The starting design is a 63-residue helical minibinder that settles into no reliable pose on its target, a RES domain-containing protein from Alphaproteobacteria.

Starting design: MTEEDKRQIRRLARAAADEGLDDAEAYQLFLEVFGDIFDGDNIEKFSDMKELFFEKFREFKAQ

Target: MMPPSRKPRDNDLIDALEASEKIIYDGRVWRVLRAGRDSLAGSRPQGRWDDGSFDVLYTAREADGALAEIYFHLMRGQPVFPSRMEFTLAEISLNLKRALKLADLAALDSLGVDTGNYGRAHFARRLTEYTRTQEIAETAHFLDFDGLIVPNARWDCDNVVIFTGRVGPEAISTIAEQSPVDWEAWKQRANFP

All structures and outcomes here are computed, and none has been tested by experiment. Each mutant is compared with the template, the best design so far, and mutations always refer to the binder.

## Mutant 1

What does F54Y, in helix 3, do?

Prediction: The complex is about as stable as before. The mutation adds a hydroxyl to the ring, but neither version docks reliably, so there are no contacts to compare.

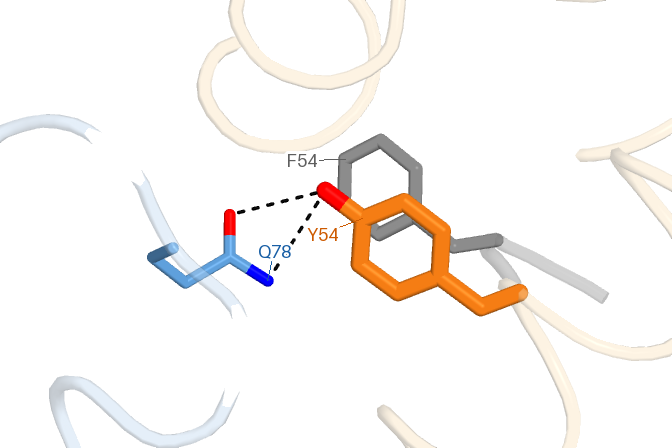
F54Y near target Gln78, with the old side chain gray, the new one orange and target residues blue. These views use one predicted model apiece and draw its polar contacts as dashes; the text counts only contacts that most of the models share.

## Mutant 2

What happens when D48A removes a negative charge from helix 3?

Prediction: Stability hardly moves. The binder still lacks a dependable pose, and the starting design remains the template.

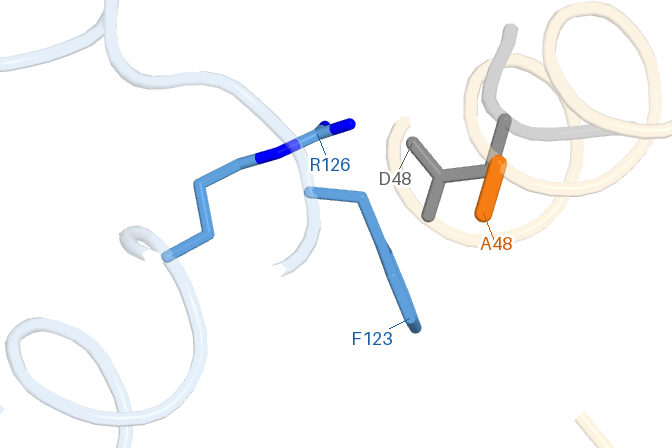
D48A with target Phe123 and Arg126.

## Mutant 3

How does N42R+I43R+F54A fare?

Prediction: It destabilizes the complex. Two arginines arrive around the start of helix 3, and two hydrophobic side chains go. With no trustworthy pose before or after, contacts cannot explain the loss.

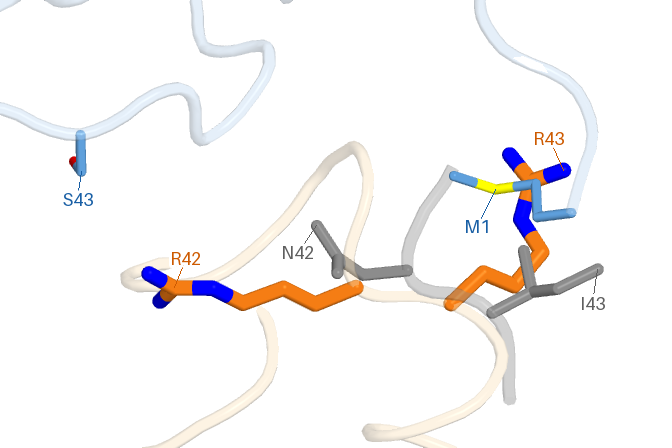
N42R+I43R with target Met1 and Ser43, the old binder laid onto the new pose.

## Mutant 4

What comes of E44D+K50G, both in helix 3?

Prediction: The pair is roughly neutral. Shortening an acid and removing a lysine side chain leave the binder's placement unresolved.

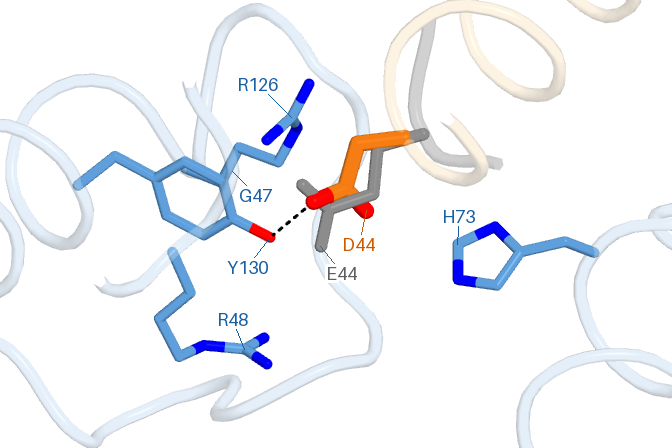
E44D with target Gly47, Arg48, His73, Arg126 and Tyr130.

## Mutant 5

What is the effect of Q28D, in helix 2?

Prediction: It stabilizes the complex, and a defined pose appears. Binder Asp28 lies against target Pro82, Ser83 and Arg84, hydrogen bonding to the Ser83 side chain and the backbone of Ser83, Arg84 and Met85. A short carboxylate readily accepts bonds from backbone NH groups, which probably anchors the helix on this loop. This mutant becomes the template.

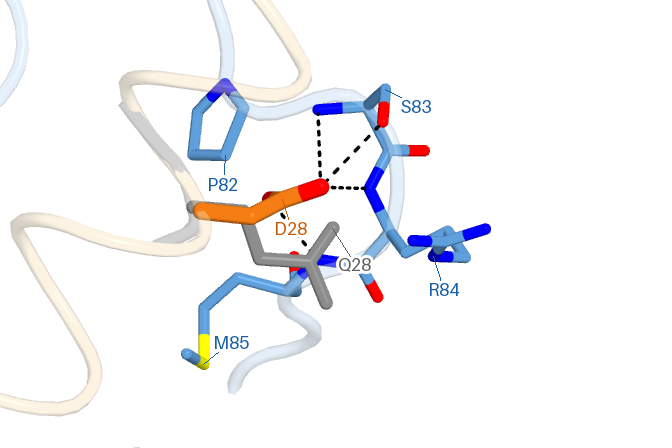
Q28D with target Pro82 to Met85, the old binder laid onto the new pose.

## Mutant 6

Where does D28S+E32L+E44R lead?

Prediction: The complex is strongly destabilized and the pose dissolves. Binder Asp28 had gripped the target loop, while Glu32 only grazed target Arg34 and Met85, and Glu44 grazed Arg126. Losing the anchor is a plausible cause, but so is removing three acids from a surface facing arginines.

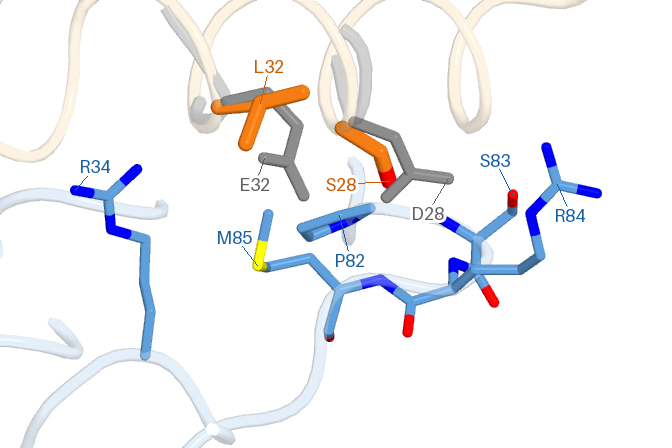
D28S+E32L with target Arg34 and Pro82 to Met85, the mutant laid onto the earlier pose.

## Mutant 7

How does helix 3 respond to S47L+F54Y?

Prediction: The pair destabilizes the complex, leaving no reliable pose. Binder Ser47 had brushed target Arg76, and Phe54 had rested on Gln78. Leucine may suit that polar spot poorly, but Tyr54 is not cleared, since its earlier test involved an undocked binder.

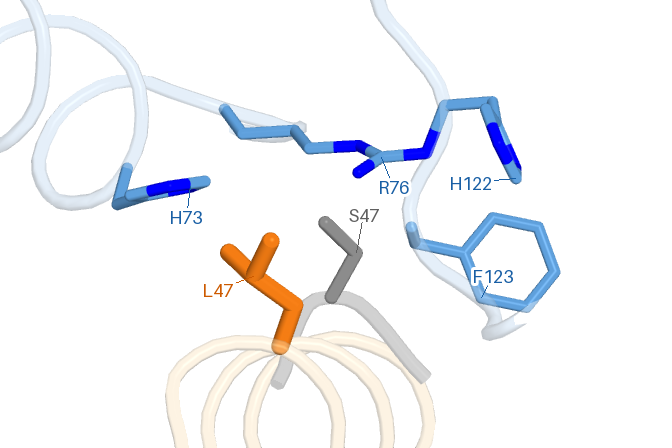
S47L with target His73, Arg76, His122 and Phe123.

## Mutant 8

What if F38Q+F54H replaces two phenylalanines?

Prediction: Destabilization follows, and the placement becomes uncertain. Binder Phe38, in helix 2, had covered target Ile70, Leu74 and Phe87, a hydrophobic patch that polar glutamine probably suits poorly. The change at Phe54, which lay on target Gln78, may also contribute.

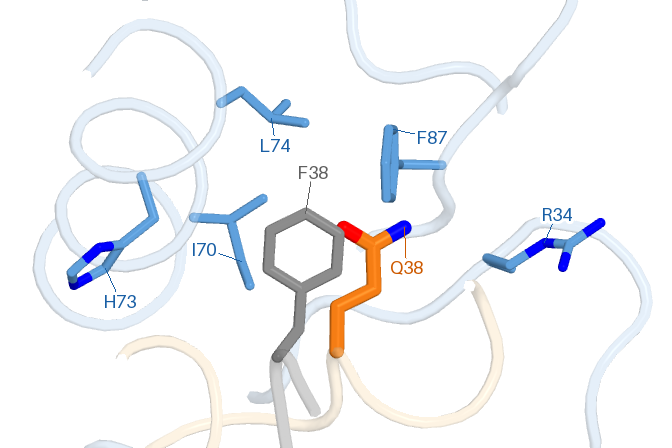
F38Q with target Arg34, Ile70, His73, Leu74 and Phe87.

## Mutant 9

What does G35D+K45H do?

Prediction: Stability stays about level. In helix 2, binder Asp35 forms a salt bridge with target Arg34, which glycine hardly reached. In helix 3, His45 bonds to the backbone of target Pro45 and Gln46, where lysine had no lasting partner. However, the pose shifts and binder Asp28 loses its backbone bonds to target Ser83 and Arg84, perhaps cancelling the gains.

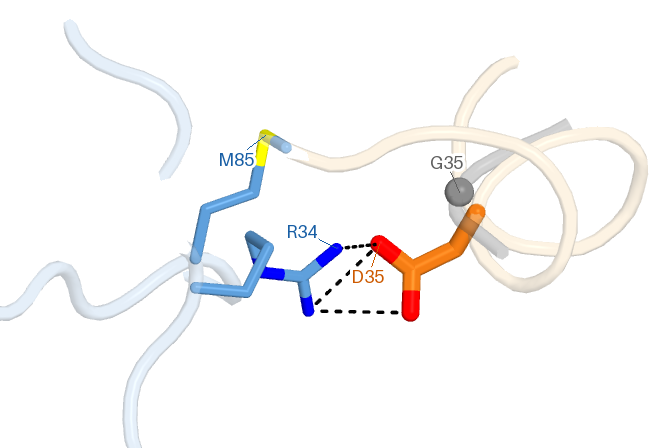
G35D with target Arg34 and Met85, the old binder laid onto the new pose.

## Mutant 10

How does L31F+D39N, in helix 2, compare?

Prediction: There is little difference. Binder Phe31 keeps leucine's packing on target Pro82 and Met85 and extends it to Arg34 and Phe87, though a backbone bond to Arg34 goes. Binder Asn39 bonds through its backbone to target Arg31, which aspartate only skimmed, while binder Arg58 loses a bond to target Gln78. The contacts seem to trade evenly.

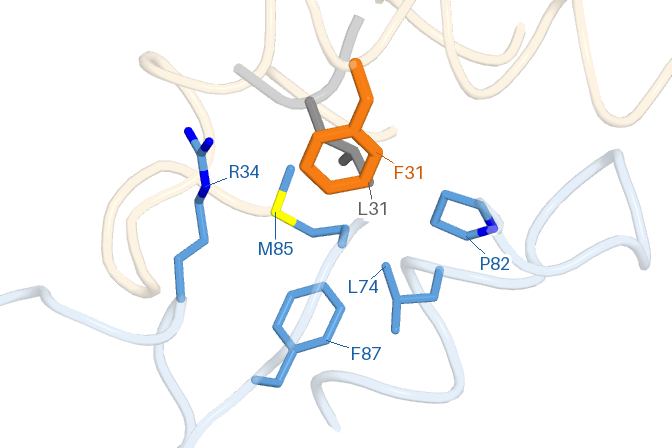
L31F with target Arg34, Leu74, Pro82, Met85 and Phe87.

## Mutant 11

What happens when K45L+K50A removes two lysines from helix 3?

Prediction: The complex is neither stabilized nor destabilized to speak of. Binder position 45 has no steady partner either way. Binder Lys50 had bonded to the backbone of target His73, Leu74 and Arg76, whereas alanine merely grazes Gln78. The pose shifts, and new packing on target Ile70, Gln78 and Pro79 may compensate.

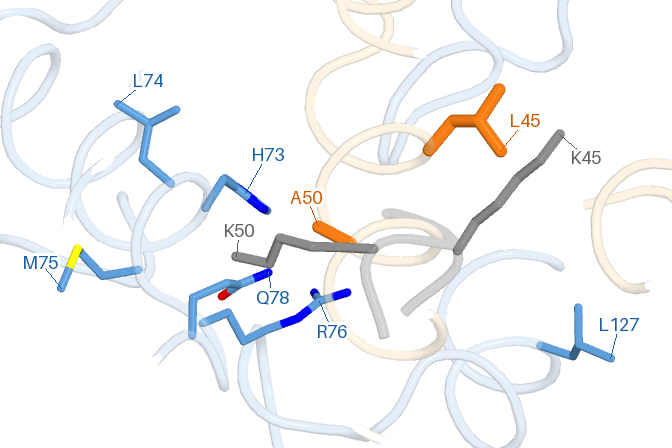
K45L+K50A with target His73 to Arg76, Gln78 and Leu127.

## Mutant 12

What comes of G35K+I43W+E44D?

Prediction: It greatly stabilizes the complex and becomes the template. Binder Ile43 touched only target His73, but Trp43 spreads across Tyr58, Glu69, Ile70 and His73. Binder Asp44 packs on target Arg126 and Tyr130 and hydrogen bonds to the tyrosine, where glutamate made only glancing contact. Binder Lys35 lies against target Arg34 despite their like charges. The broad indole ring plausibly helps, though this mutant cannot apportion credit.

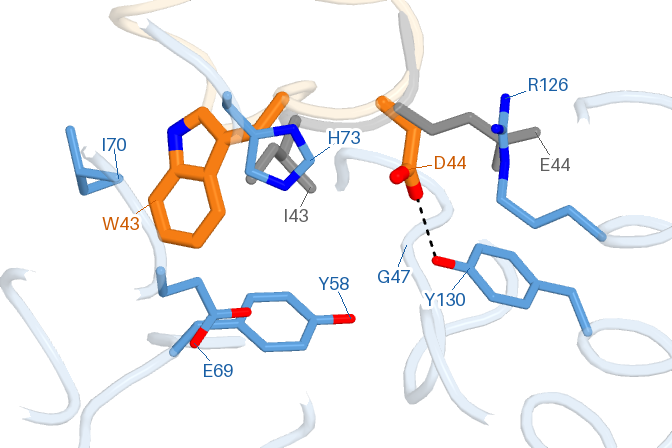
I43W+E44D with target Tyr58, Glu69, Ile70, His73, Arg126 and Tyr130, the old binder laid onto the new pose.

## Mutant 13

What is the effect of D22S+K50G?

Prediction: The complex is stabilized, and both mutations enter the template. Binder position 22, in a loop, has no steady target contact before or after. Binder Gly50 gives up lysine's bonds to the backbone of target Leu74 and Arg76, and its own backbone bonds to Gln78. Binder Tyr27 gains packing on target Phe81, and binder Phe46 on Leu74. Removing the side chain may allow closer seating in this pose, but neither mutation is tested alone.

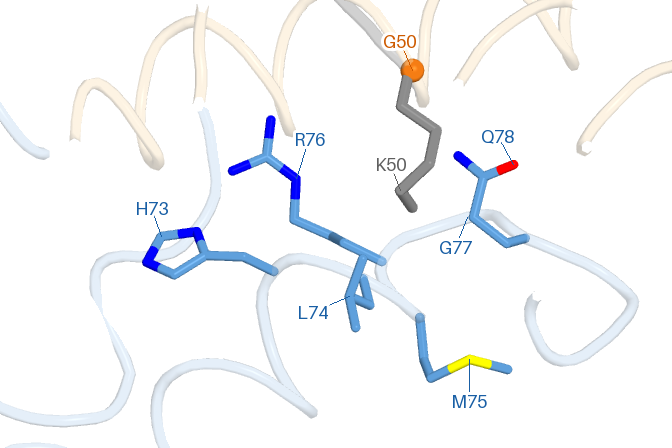
K50G with target His73 to Gln78.

## Mutant 14

What does the reversion W43I do?

Prediction: It sharply destabilizes the complex. Binder Trp43 had covered target Ile70, His73, Leu74 and Phe87, with a backbone bond to His73; isoleucine keeps only the His73 packing. This single change shows that the template depends on tryptophan, probably because it spans the hydrophobic patch.

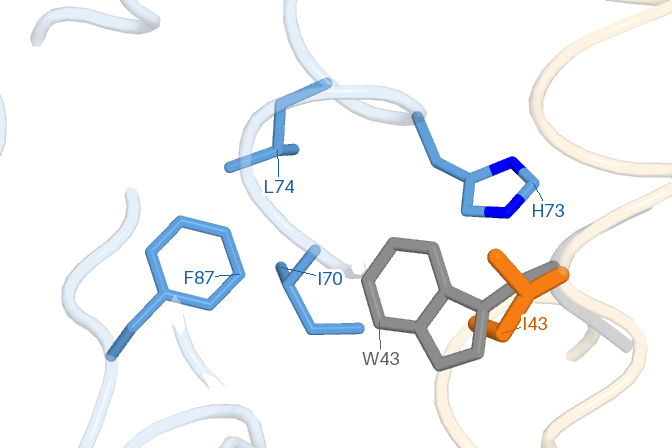
W43I with target Ile70, His73, Leu74 and Phe87.

## Mutant 15

How does R11A, in helix 1, fare?

Prediction: Stability is essentially unchanged. Neither arginine nor alanine holds a contact with the target, as fits a position outside the interface.

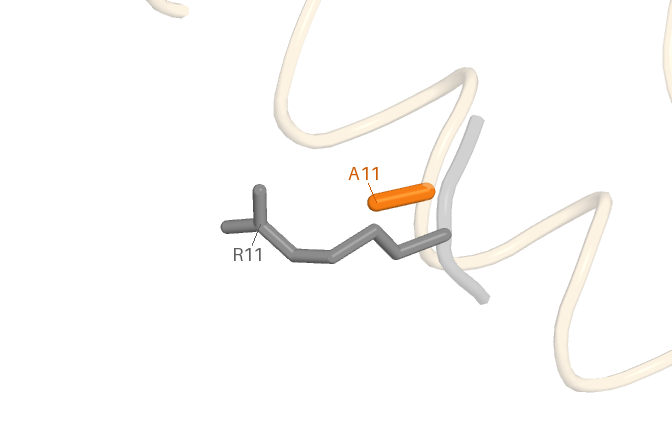
R11A, with no target residue close enough to draw.

## Mutant 16

Where does W43V lead?

Prediction: A large destabilization results, with no dependable pose left. Valine is hydrophobic but, like isoleucine, presumably too small to replace tryptophan across target Ile70, His73, Leu74 and Phe87.

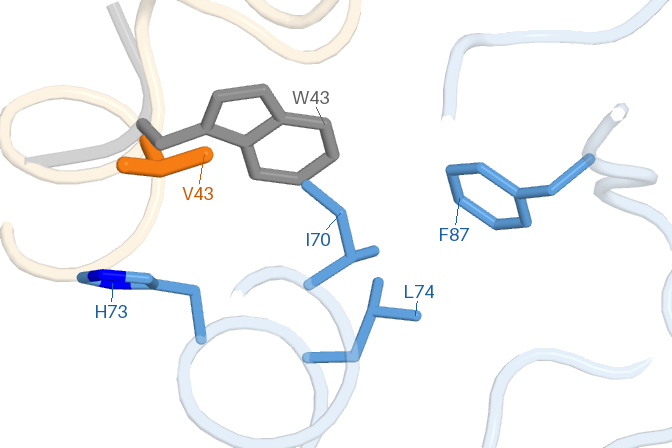
W43V with target Ile70, His73, Leu74 and Phe87.

## Mutant 17

What does D23N+F38L do in helix 2?

Prediction: Stability remains much the same. Binder Asn23 only skims target Gln78 and Val80, where aspartate packed on Pro79 and Val80. Binder Leu38 keeps contact with target Phe87 but loses Arg34 and Met85, while binder Arg58 gains a bond to the target's Gly77 backbone. A smaller hydrophobic residue appears tolerable at 38 here.

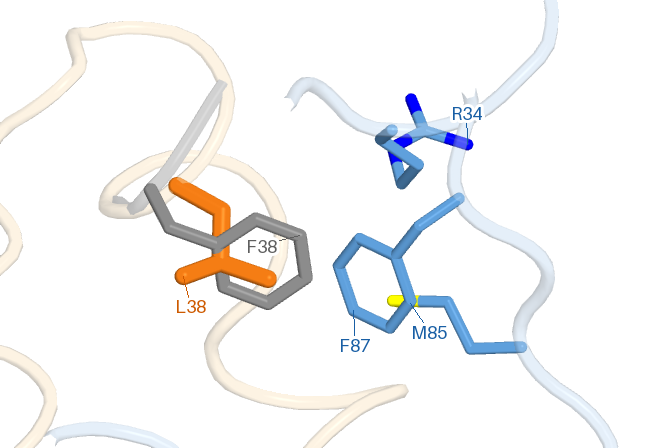
F38L with target Arg34, Met85 and Phe87.

## What the target wants

The best design is mutant 13, carrying D22S+Q28D+G35K+I43W+E44D+K50G. It has a well-defined modelled interface and is predicted to form a far more stable complex than the starting design.

Final design: MTEEDKRQIRRLARAAADEGLSDAEAYDLFLEVFKDIFDGDNWDKFSDMGELFFEKFREFKAQ

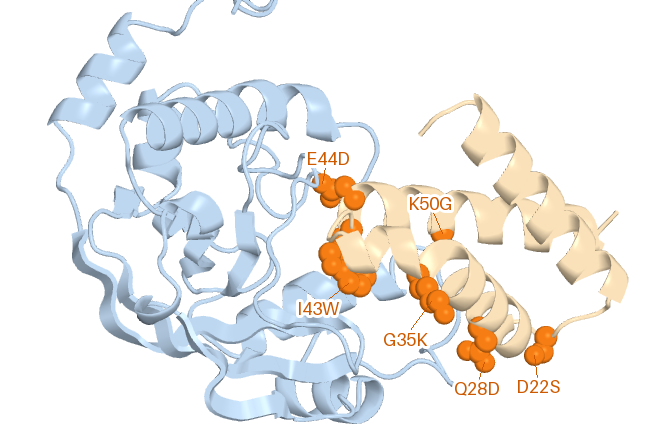
The final complex, with the target pale blue, the binder pale orange and side chains that differ from the start as orange spheres.

The predictions favor two features of the binder most clearly, each supported by a single mutation: Asp28 against the target's Ser83 and Arg84 loop, and a large aromatic, Trp43, over target Ile70, His73, Leu74 and Phe87. Binder Tyr27, Leu31, Phe38 and Phe46 extend the hydrophobic contact across target Leu74, Pro82, Met85 and Phe87.

Around this core, the modelled interface pairs acids with target arginines: binder Asp39 with Arg34 and Arg37, Asp41 with Arg31, Asp44 and Asp48 with Arg126, and Asp48 and Glu51 with Arg76. Small residues at binder positions 47 and 50 sit beside target Arg76 and Gln78. The evidence for these roles comes from contacts and combined mutations, so it is less firm.

The predictions argue against smaller aliphatic residues at 43. More tentatively, they disfavor losing Asp28, a polar residue at 38, arginine at 44 and leucine at 47. An added salt bridge or hydrogen bond does not by itself guarantee a predicted gain, especially when contacts elsewhere are lost.